Q: The target is the Fe2OG dioxygenase domain-containing protein from Actinomycetes, and the binder is a 64-residue minibinder.
Target sequence: MNTAPVHLASVLTREEAARWAATVLDPTPEVRDSCWRDGPDLTTIGEPVYRNRDRLGYYEERARATNRLLYGLYRDLYDRVASLFEARYGEQVSFVDRLAVPGFHLMRYAEPGTYEGGGWHLDELAWQVPYFVEHAAEVTGILNFTLPLAVPSGGTGMDLVDDQTGGAVHIAYEPGVVLFNEQEVRHRIGRSTTLAHHECRLTLQGHGVRMRGRVLLFW
Starting binder sequence: GLYISKKLHKRLAEFLARMAMEKGMPDKSAELMRLAYELDKINSEKEKEEILNEILKLYKEIMK

Co-folded model of the target and the binder:
């Protein structure tokens, strides 16, 4: 049995991933206005806990609003991810109103080139949500996942720190293949390489907490 | 399992220790770090639950 710190699981074919990428990249005006937040290096689609660590009441209000839009439009995509973890754990996956559904990172690259990724970090997002802290005795596991939908022509991925060796490891993304781990691992957005103009990196990611025989997925 | 939940609760204690320090409570931060180290040493669910109860008590004090 492989005891590697990360797991890979195919949940979409390459063709399905491409169709979902096209769908997400062509939002309705309401989704564009309410769920997209453009930054200099990264656009987010959805409401992540990491942007709301000091305003979790606001996060819950945003979660309710964005969940209606994103889950309503992308239900089948979310169900594919949920089915993976339902099969793995034998537990039902739930999306709850007060926690934002998993969301998207989008990076656009106007020109061919090599683009550095993000800085090293450790998510710890389960413990930033008071509900999970207050019920910590009932938490039996956590997970973090990324589902690539669009991968630049020269590749992209995630860099992880192997706690046993202290060395960095790069895991290449494949469209439709979920990368997930069941522990908190220091990581960063990996380098992207583009061979053509107007390429992008689009991923669906989120977090999960296993408790009371269910898996709660959120961002 | 016991080893997975110990790691989860150790990370919780470490997270809360940083929060306590940020809020100007170094004595609570130090106690939380002690509890994080205690989690490495224990070998039973009962011991883990006892340490977790101490962690949660400190959490409530920090969040007041």
């Amino acid at each position: 049995m492989n005891t590697a710190p990360v797991h890979l699981a195919s949940v979409l074919t390459r063709e399905e991933a491409a169709r979902w990428a096209a769908t997400v990249l062509d939002p309705t005006p309401e989704v564009r206005d309410s769920c997209w937040r453009d930054g200099p290096d990264l656009t987010t689609i959805g409401e992540p806990v990491y942007r709301n660590r000091d305003r979790l009441g606001y996060y819950e209000e945003r979660a309710r609003a964005t969940n209606r839009l994103l889950y309503g439009l992308y239900r089948d995509l979310y169900d594919r991810v949920a089915s993976l973890f339902e099969a793995r754990y034998g537990e039902q996956v739930s999306f709850v109103d007060r926690l934002a559904v998993p969301g998207f990172h989008l990076m656009r690259y106007a020109e061919p080139g090599t683009y550095e990724g993000g800085g090293w970090h450790l998510d710890e997002l389960a413990w930033q949500v008071p509900y999970f802290v207050e019920h910590a005795a009932e938490v039996t596991g956590i997970l973090n996942f990324t589902l690539p939908l669009a991968v630049p022509s020269g590749g992209t991925g995630m860099d992880l720190v192997d706690d046993q060796t202290g060395g960095a490891v790069h895991i290449a993304y494949e469209p439709g293949v979920v990368l997930f781990n069941e522990q908190e691992v220091r990581h960063r957005i990996g380098r992207s390489t583009t061979l053509a103009h107007h390429e992008c990196r689009l991923t669906l990611q989120g977090h999960g907490v296993r408790m009371r025989g269910r898996v709660l997925l959120f961002w | 399992g016991l080893y997975i939940s110990k790691k989860l609760h150790k990370r919780l204690a470490e997270f809360l220790a940083r929060m306590a320090m940020e809020k100007g409570m170094p004595d609570k931060s130090a106690e939380l770090m002690r509890l994080a180290y205690e989690l490495d040493k224990i070998n039973s669910e009962k011991e883990k639950e006892e340490i977790l109860n101490e962690i949660l008590k400190l959490y409530k004090e920090i969040m007041k």
Every structure and outcome discussed here is computed; a change in binding is a prediction, not a measurement. Round 1 applies Y3N + R11K to the starting design, both in the binder's helix 1. How does the pair fare?

A: It is predicted to bind more tightly, so both edits carry forward. The contacts don't explain why. Tyr3 has no steady contact with the target, and neither does Asn3. Arg11 lies against the target's Glu184, whereas Lys11 only grazes the target's Trp127. Since the edits arrive together, neither can be credited.

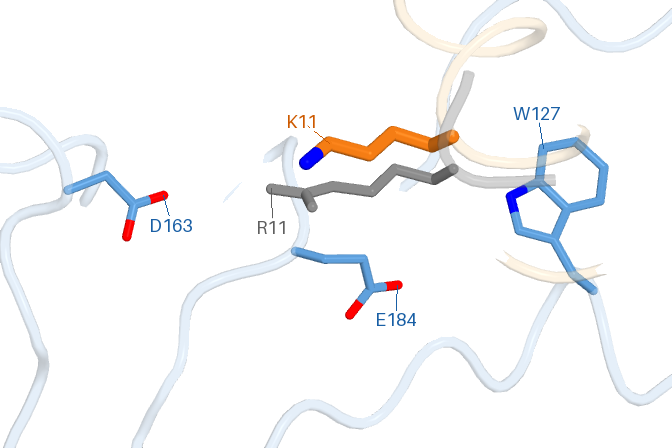
Close-up of R11K, with the old side chain in gray, the new one in orange and the target's Trp127, Asp163 and Glu184 in blue. Dashes in these pictures mark polar contacts in a single prediction; only those that persist from model to model count as bonds in the text.

Q: Round 2 adds F15D + L56M to that baseline, one edit in helix 1 and one in helix 3. What happens?

A: The pair is predicted to weaken binding, and the baseline stays. Phe15 sits against the target's Glu124, Trp127 and Gln128; Asp15 keeps only a slight touch on Trp127. Met56 still rests on the target's Val133, as Leu56 does. The binder's Arg18 also loses its salt bridge with Glu124. A likely reason is that an acidic side chain suits a site beside Glu124 poorly, though the round doesn't separate the two edits.

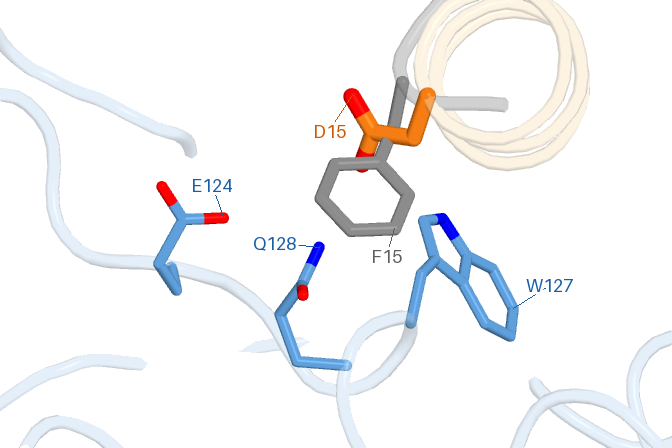
Close-up of F15D beside the target's Glu124, Trp127 and Gln128.

Q: Round 3 tries I4T + K11R, both in helix 1. The second puts the starting residue back at position 11. Does that help or hurt?

A: The pair is expected to be a stronger binder and becomes the baseline. Position 4 changes little: Ile4 and Thr4 each make only slight contact with the target's Thr140. Arg11 gains much more than Lys11 had, lying against Glu124 and Glu184 and forming a salt bridge with Glu124, while Arg18 gives up its own bridge to that residue. Arginine's positive charge plausibly suits this acidic patch, but lysine is positive too, and I4T may contribute.

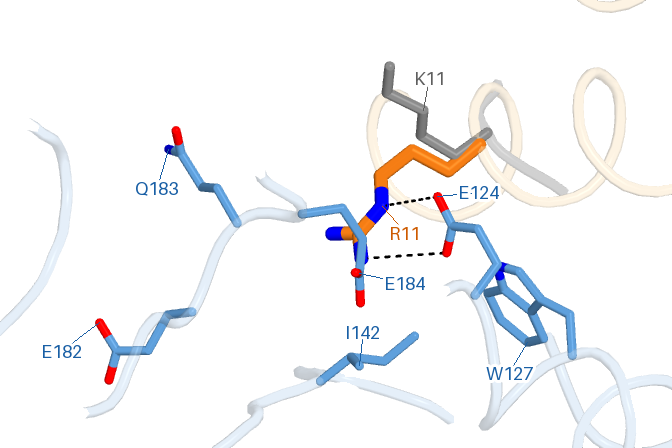
Close-up of K11R with the target's Glu124, Trp127, Ile142, Glu182, Gln183 and Glu184.

Q: Round 4 is a single edit, F15M, in the middle of helix 1. How is it predicted to do?

A: It is predicted to be badly damaging, so Phe15 stays. Phe15 touches Glu124, Trp127 and Gln128, while Met15 holds on to Trp127 alone. Elsewhere, the binder's Leu8 loses its packing on the target's Val139 and Thr140, and Glu22 loses a salt bridge with the target's Arg53. Methionine is greasy as well, so the loss may reflect the missing aromatic ring.

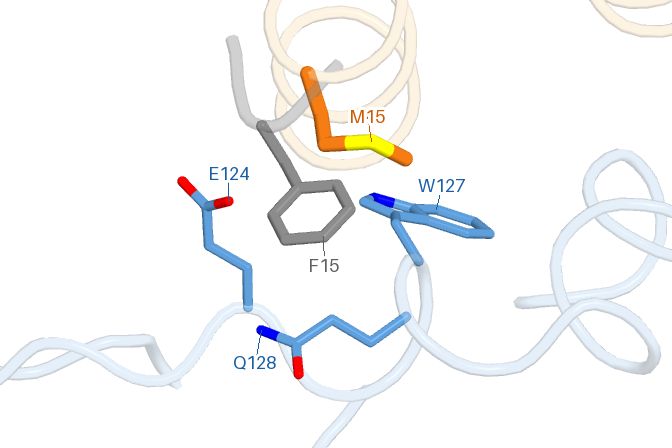
Close-up of F15M beside the target's Glu124, Trp127 and Gln128.

Q: Round 5 moves to helix 3 with L52N alone. What does the prediction say?

A: Affinity is expected to fall sharply, and the baseline is unchanged. Leu52 nestles against the target's Ala136 and Ala137; Asn52 has no steady contact at all. Arg18 regains its bridge to Glu124, but Arg11 loses its own, as does Glu22 with Arg53. The probable cause is polarity: asparagine's amide is a poor replacement for a greasy side chain next to two alanines.

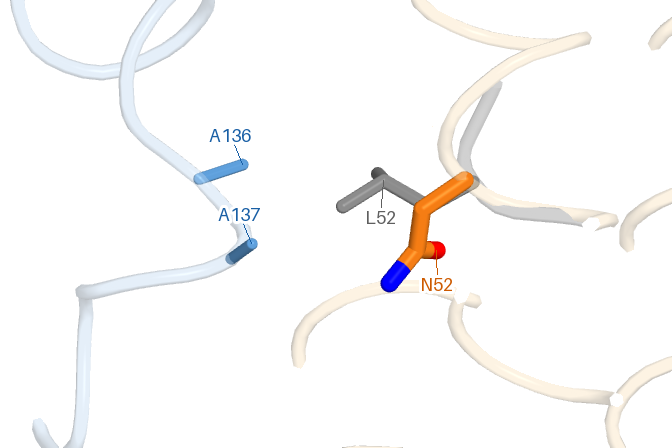
Close-up of L52N beside the target's Ala136 and Ala137.

Q: Round 6 pairs H9Y + F15S, both in helix 1. Where does that land?

A: The pair is predicted to bind much more weakly, so neither edit is kept. Position 9 looks healthy on its own: His9 hydrogen-bonds to the backbone of Ala136, and Tyr9 keeps that bond and adds packing on the same residue. Ser15, however, merely skims the three residues that Phe15 covers. Serine is small and polar, which may explain much of the loss, although H9Y hasn't been tested separately.

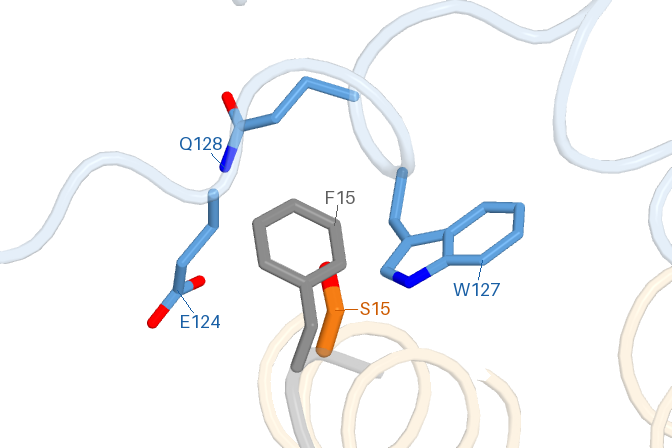
Close-up of F15S beside the target's Glu124, Trp127 and Gln128.

Q: Round 7 makes one change, L12R, one helical turn before position 15. What is the outcome?

A: It is predicted to be severely damaging, and Leu12 remains. In the baseline, Leu12 packs against Trp127 and Val133. With Arg12, the model gives no trustworthy placement of the binder, so there are no new contacts to interpret. A long, charged side chain is plausibly unwelcome where leucine meets such hydrophobic neighbors.

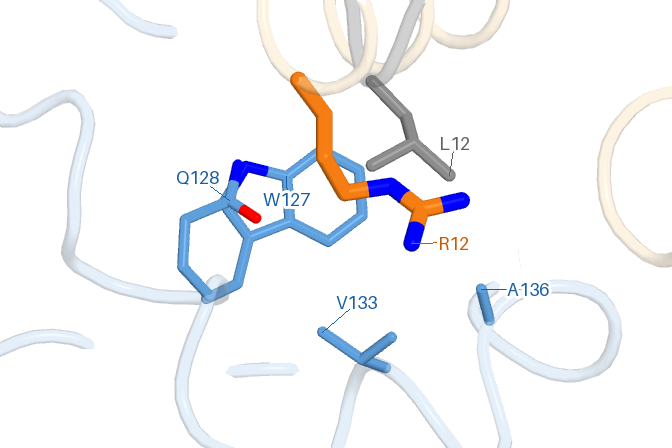
Close-up of L12R with the target's Trp127, Gln128, Val133 and Ala136.

Q: Round 8 trims a side chain further along helix 1, with R18A alone. How does it compare with the baseline?

A: It is expected to be a far weaker binder, and Arg18 is retained. The contacts account for this only in part. Arg18 makes just a light touch on Glu124 in the baseline, and Ala18 has no steady contact. Glu22 also loses its salt bridge with Arg53. Losing a positive charge near Glu124 may matter, but the size of the drop exceeds what these contacts would suggest.

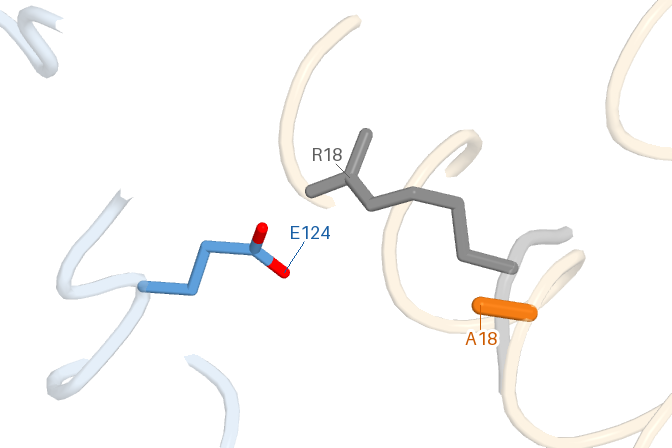
Close-up of R18A beside the target's Glu124.

Q: Round 9 reverses a charge in helix 1 with E14K, again a single edit. What follows?

A: It is predicted to strengthen binding, so Lys14 joins the baseline. Glu14 has no steady contact with the target, while Lys14 forms a salt bridge with Glu184. Leu8 also gains packing on the target's Gly141. Opposite charges offer a natural explanation, and because nothing else changes, the gain can be assigned to this edit.

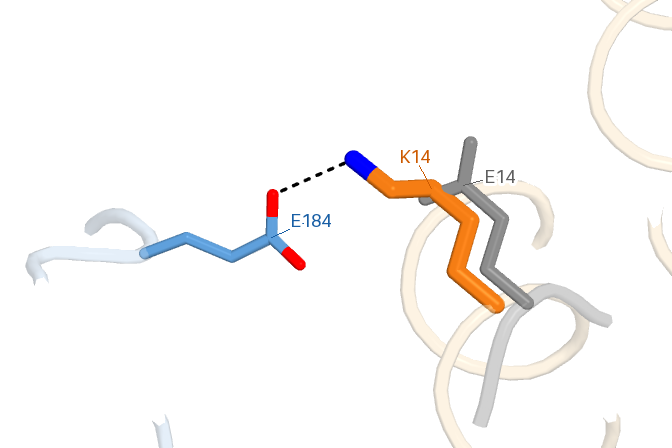
Close-up of E14K beside the target's Glu184.

Q: Round 10 applies L12H + F15I, changing two helix 1 positions at once. Is the combination tolerated?

A: No, it is predicted to weaken binding greatly, and both original residues stay. Leu12 covers Trp127 and Val133, and Phe15 covers Glu124, Trp127 and Gln128. The model doesn't settle on a reliable arrangement for the variant, so its contacts can't be compared. Swapping leucine for the more polar histidine may hurt, but the losses from the two positions can't be told apart.

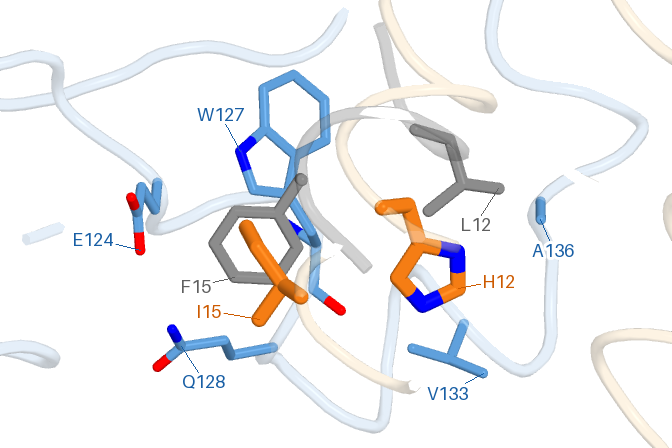
Close-up of L12H and F15I with the target's Glu124, Trp127, Gln128, Val133 and Ala136.

Q: Round 11 tests L8I + L56R, in helices 1 and 3. What is the effect?

A: The pair is predicted to bind more weakly, and the baseline holds. Leu8 packs on Val139, Thr140, Gly141 and Ile142; Ile8 keeps the first three, drops Ile142 and picks up Trp127. Arg56 leaves Val133 for the target's Glu134. Arg11 shifts as well, gaining Ile142 but losing its packing on Glu124. Perhaps an attraction to Glu134 doesn't repay the lost greasy contact with Val133, though L8I may share the blame.

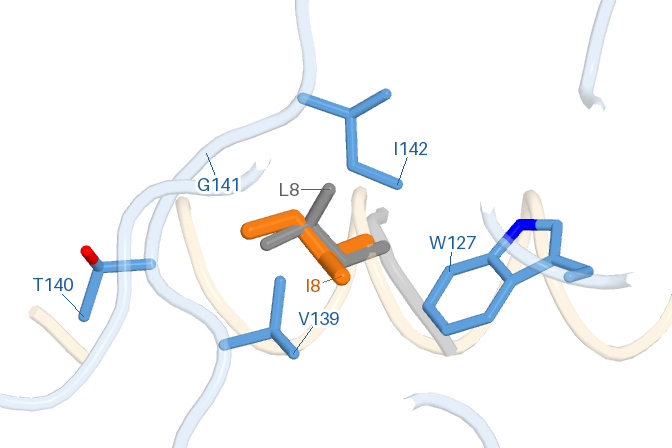
Close-up of L8I with the target's Trp127, Val139, Thr140, Gly141 and Ile142.

Q: Round 12 combines R11Q in helix 1 with K57A in helix 3. How does it turn out?

A: It is predicted to be damaging, so neither edit is adopted. By now Arg11 packs on Glu124, Gln183 and Glu184, forms a salt bridge with Glu124 and hydrogen-bonds to the backbone of Glu182. Gln11 makes only faint contacts. Arg18 takes up a bridge to Glu124, yet Lys14 loses its bridge to Glu184. Position 57 has no steady contact either way. Glutamine's lack of charge is a likely factor, though K57A isn't isolated.

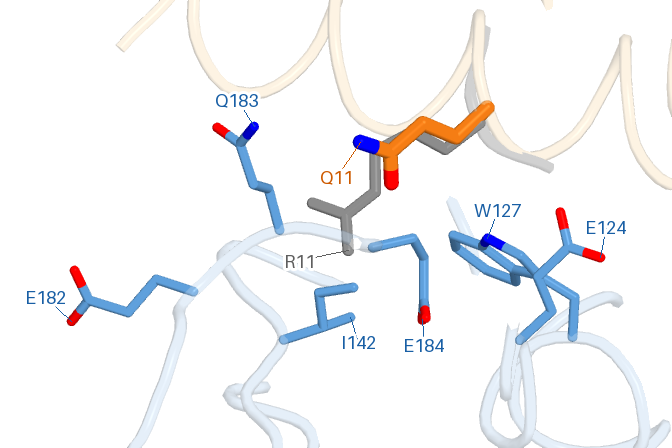
Close-up of R11Q with the target's Glu124, Trp127, Ile142, Glu182, Gln183 and Glu184.

Q: Round 13 keeps R11Q but pairs it with K14E, which restores the starting residue at position 14. What is predicted?

A: Binding is expected to weaken, and Arg11 and Lys14 both stay. Gln11 just grazes Trp127 and Glu184, and Glu14 has no steady contact where Lys14 had its bridge to Glu184. Arg18 again bridges Glu124, without rescuing the design. The pair removes two positive charges from an acidic area, a plausible reason for the loss, but their shares are unknown.

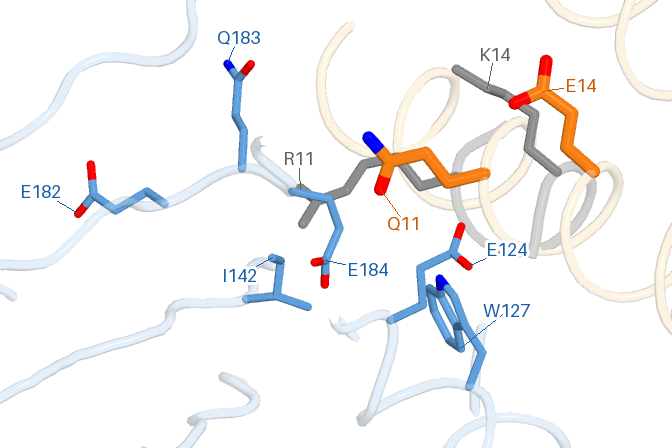
Close-up of R11Q and K14E with the target's Glu124, Trp127, Ile142, Glu182, Gln183 and Glu184.

Q: Round 14 edits helix 3 twice, with L52H + Y59F. Does the design hold up?

A: It is predicted to lose a great deal of affinity, so the baseline stands. His52 keeps Ala136 but loses Ala137. Phe59 retains Tyr59's contact with Val133 and adds the target's Pro130. In helix 1, His9 loses its hydrogen bond to the backbone of Ala136. Histidine's polarity may suit the alanines less well than leucine does; Y59F looks harmless by its contacts, but that remains untested alone.

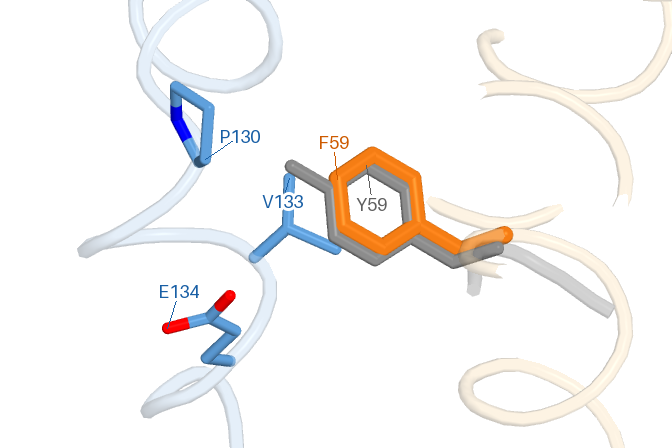
Close-up of Y59F with the target's Pro130, Val133 and Glu134.

Q: Round 15 joins F15I in helix 1 with Y59H in helix 3. What comes of it?

A: The pair is predicted to be strongly damaging and isn't carried forward. Ile15 keeps Glu124 and Trp127 but loses Gln128, while His59 still meets Val133. Arg11 loses its hydrogen bond to the backbone of Glu182 and its packing on Gln183, and Lys14 loses its bridge to Glu184. Isoleucine is greasy but not aromatic, which may be why it falls short, with Y59H a possible contributor.

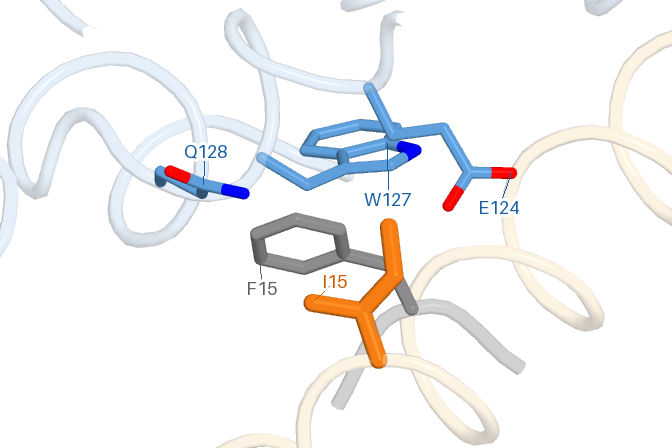
Close-up of F15I beside the target's Glu124, Trp127 and Gln128.

Q: Round 16 shortens two helix 1 side chains, with L8A + F15S. How does that compare?

A: It is expected to be a much weaker binder, and both edits are dropped. Leu8's packing on Val139, Thr140, Gly141 and Ile142 disappears; Ala8 is left with a hydrogen bond from its own backbone to Trp127. Ser15 retains only Glu124. Both replacements are smaller, so lost contact surface probably explains the drop, without showing which position costs more.

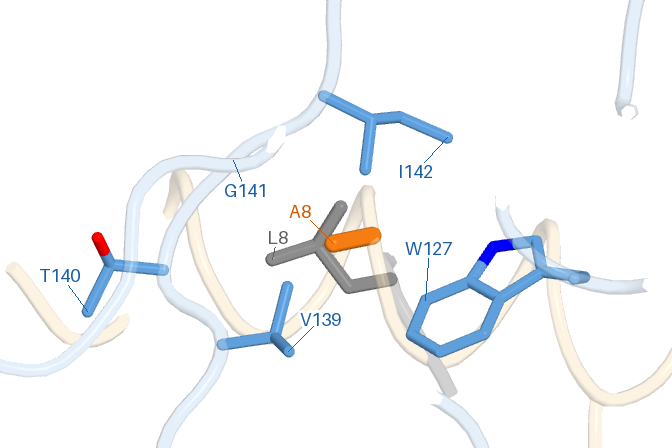
Close-up of L8A with the target's Trp127, Val139, Thr140, Gly141 and Ile142.

Q: Round 17 puts L12F + F15R into helix 1, moving the aromatic ring from position 15 to position 12. What does the prediction show?

A: The pair is predicted to be heavily damaging, and the baseline remains. Leu12 and Phe15 both pack on Trp127 in that design, with Val133, Glu124 and Gln128 around them. The variant has no dependable modelled arrangement, so its contacts say nothing about the cause. Phenylalanine may be too bulky at position 12, but F15R could equally be responsible.

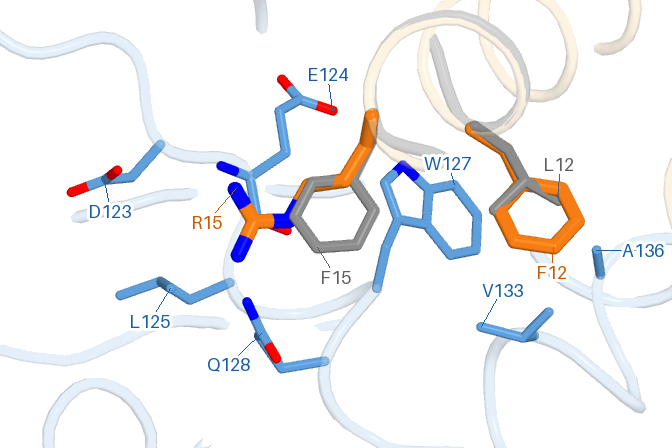
Close-up of L12F and F15R laid onto the earlier design's pose, with the target's Asp123, Glu124, Leu125, Trp127, Gln128, Val133 and Ala136.

Q: Which design is the overall best, and what does this target want from a binder?

A: The best is the starting design plus Y3N + I4T + E14K, with arginine at position 11 as at the start. It is predicted to bind far more tightly than the starting design.
Final binder sequence: GLNTSKKLHKRLAKFLARMAMEKGMPDKSAELMRLAYELDKINSEKEKEEILNEILKLYKEIMK

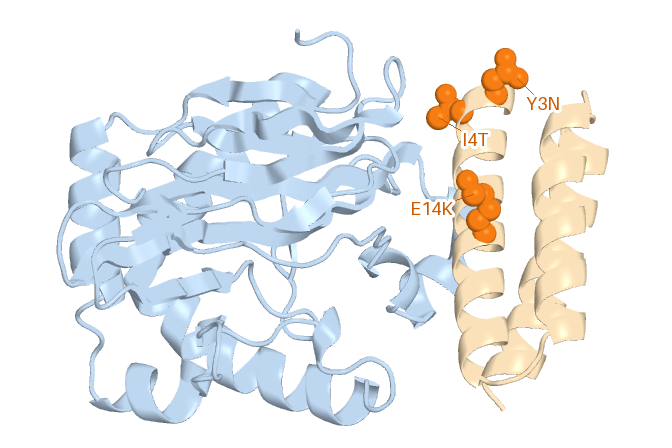
The whole final complex, with the target in pale blue, the binder in pale orange and the side chains that differ from the start as orange spheres.

The predictions favor a greasy core ringed by positive charge. At position 15 they favor phenylalanine against Glu124, Trp127 and Gln128: methionine alone costs a lot, and every pair that replaces Phe15 also loses. Leucine is favored at position 12, where arginine alone is severely damaging, and at position 52, where asparagine alone is too. Histidine at either position appears only in losing pairs. Leucine at position 8 also looks valuable for its broad packing, though isoleucine and alanine were tried only alongside other edits.

Around Glu124 and Glu184, positive side chains are preferred. Lys14 has the clearest support, as a single edit that helps. Arg18 matters more than its slight contact suggests. Arg11 makes rich contacts and glutamine there loses in both pairs, but arginine against lysine is unsettled, because each swap came with another edit and both rounds improved.

Evidence is thinner elsewhere. His9, Leu56 and Tyr59 make useful contacts, yet their replacements were never tested alone. Y3N and I4T belong to winning pairs without a contact that explains them. What the predictions advise against is polar or charged side chains at positions 12 and 52, any of the tried substitutes for Phe15, and giving up positive charge beside the target's glutamates.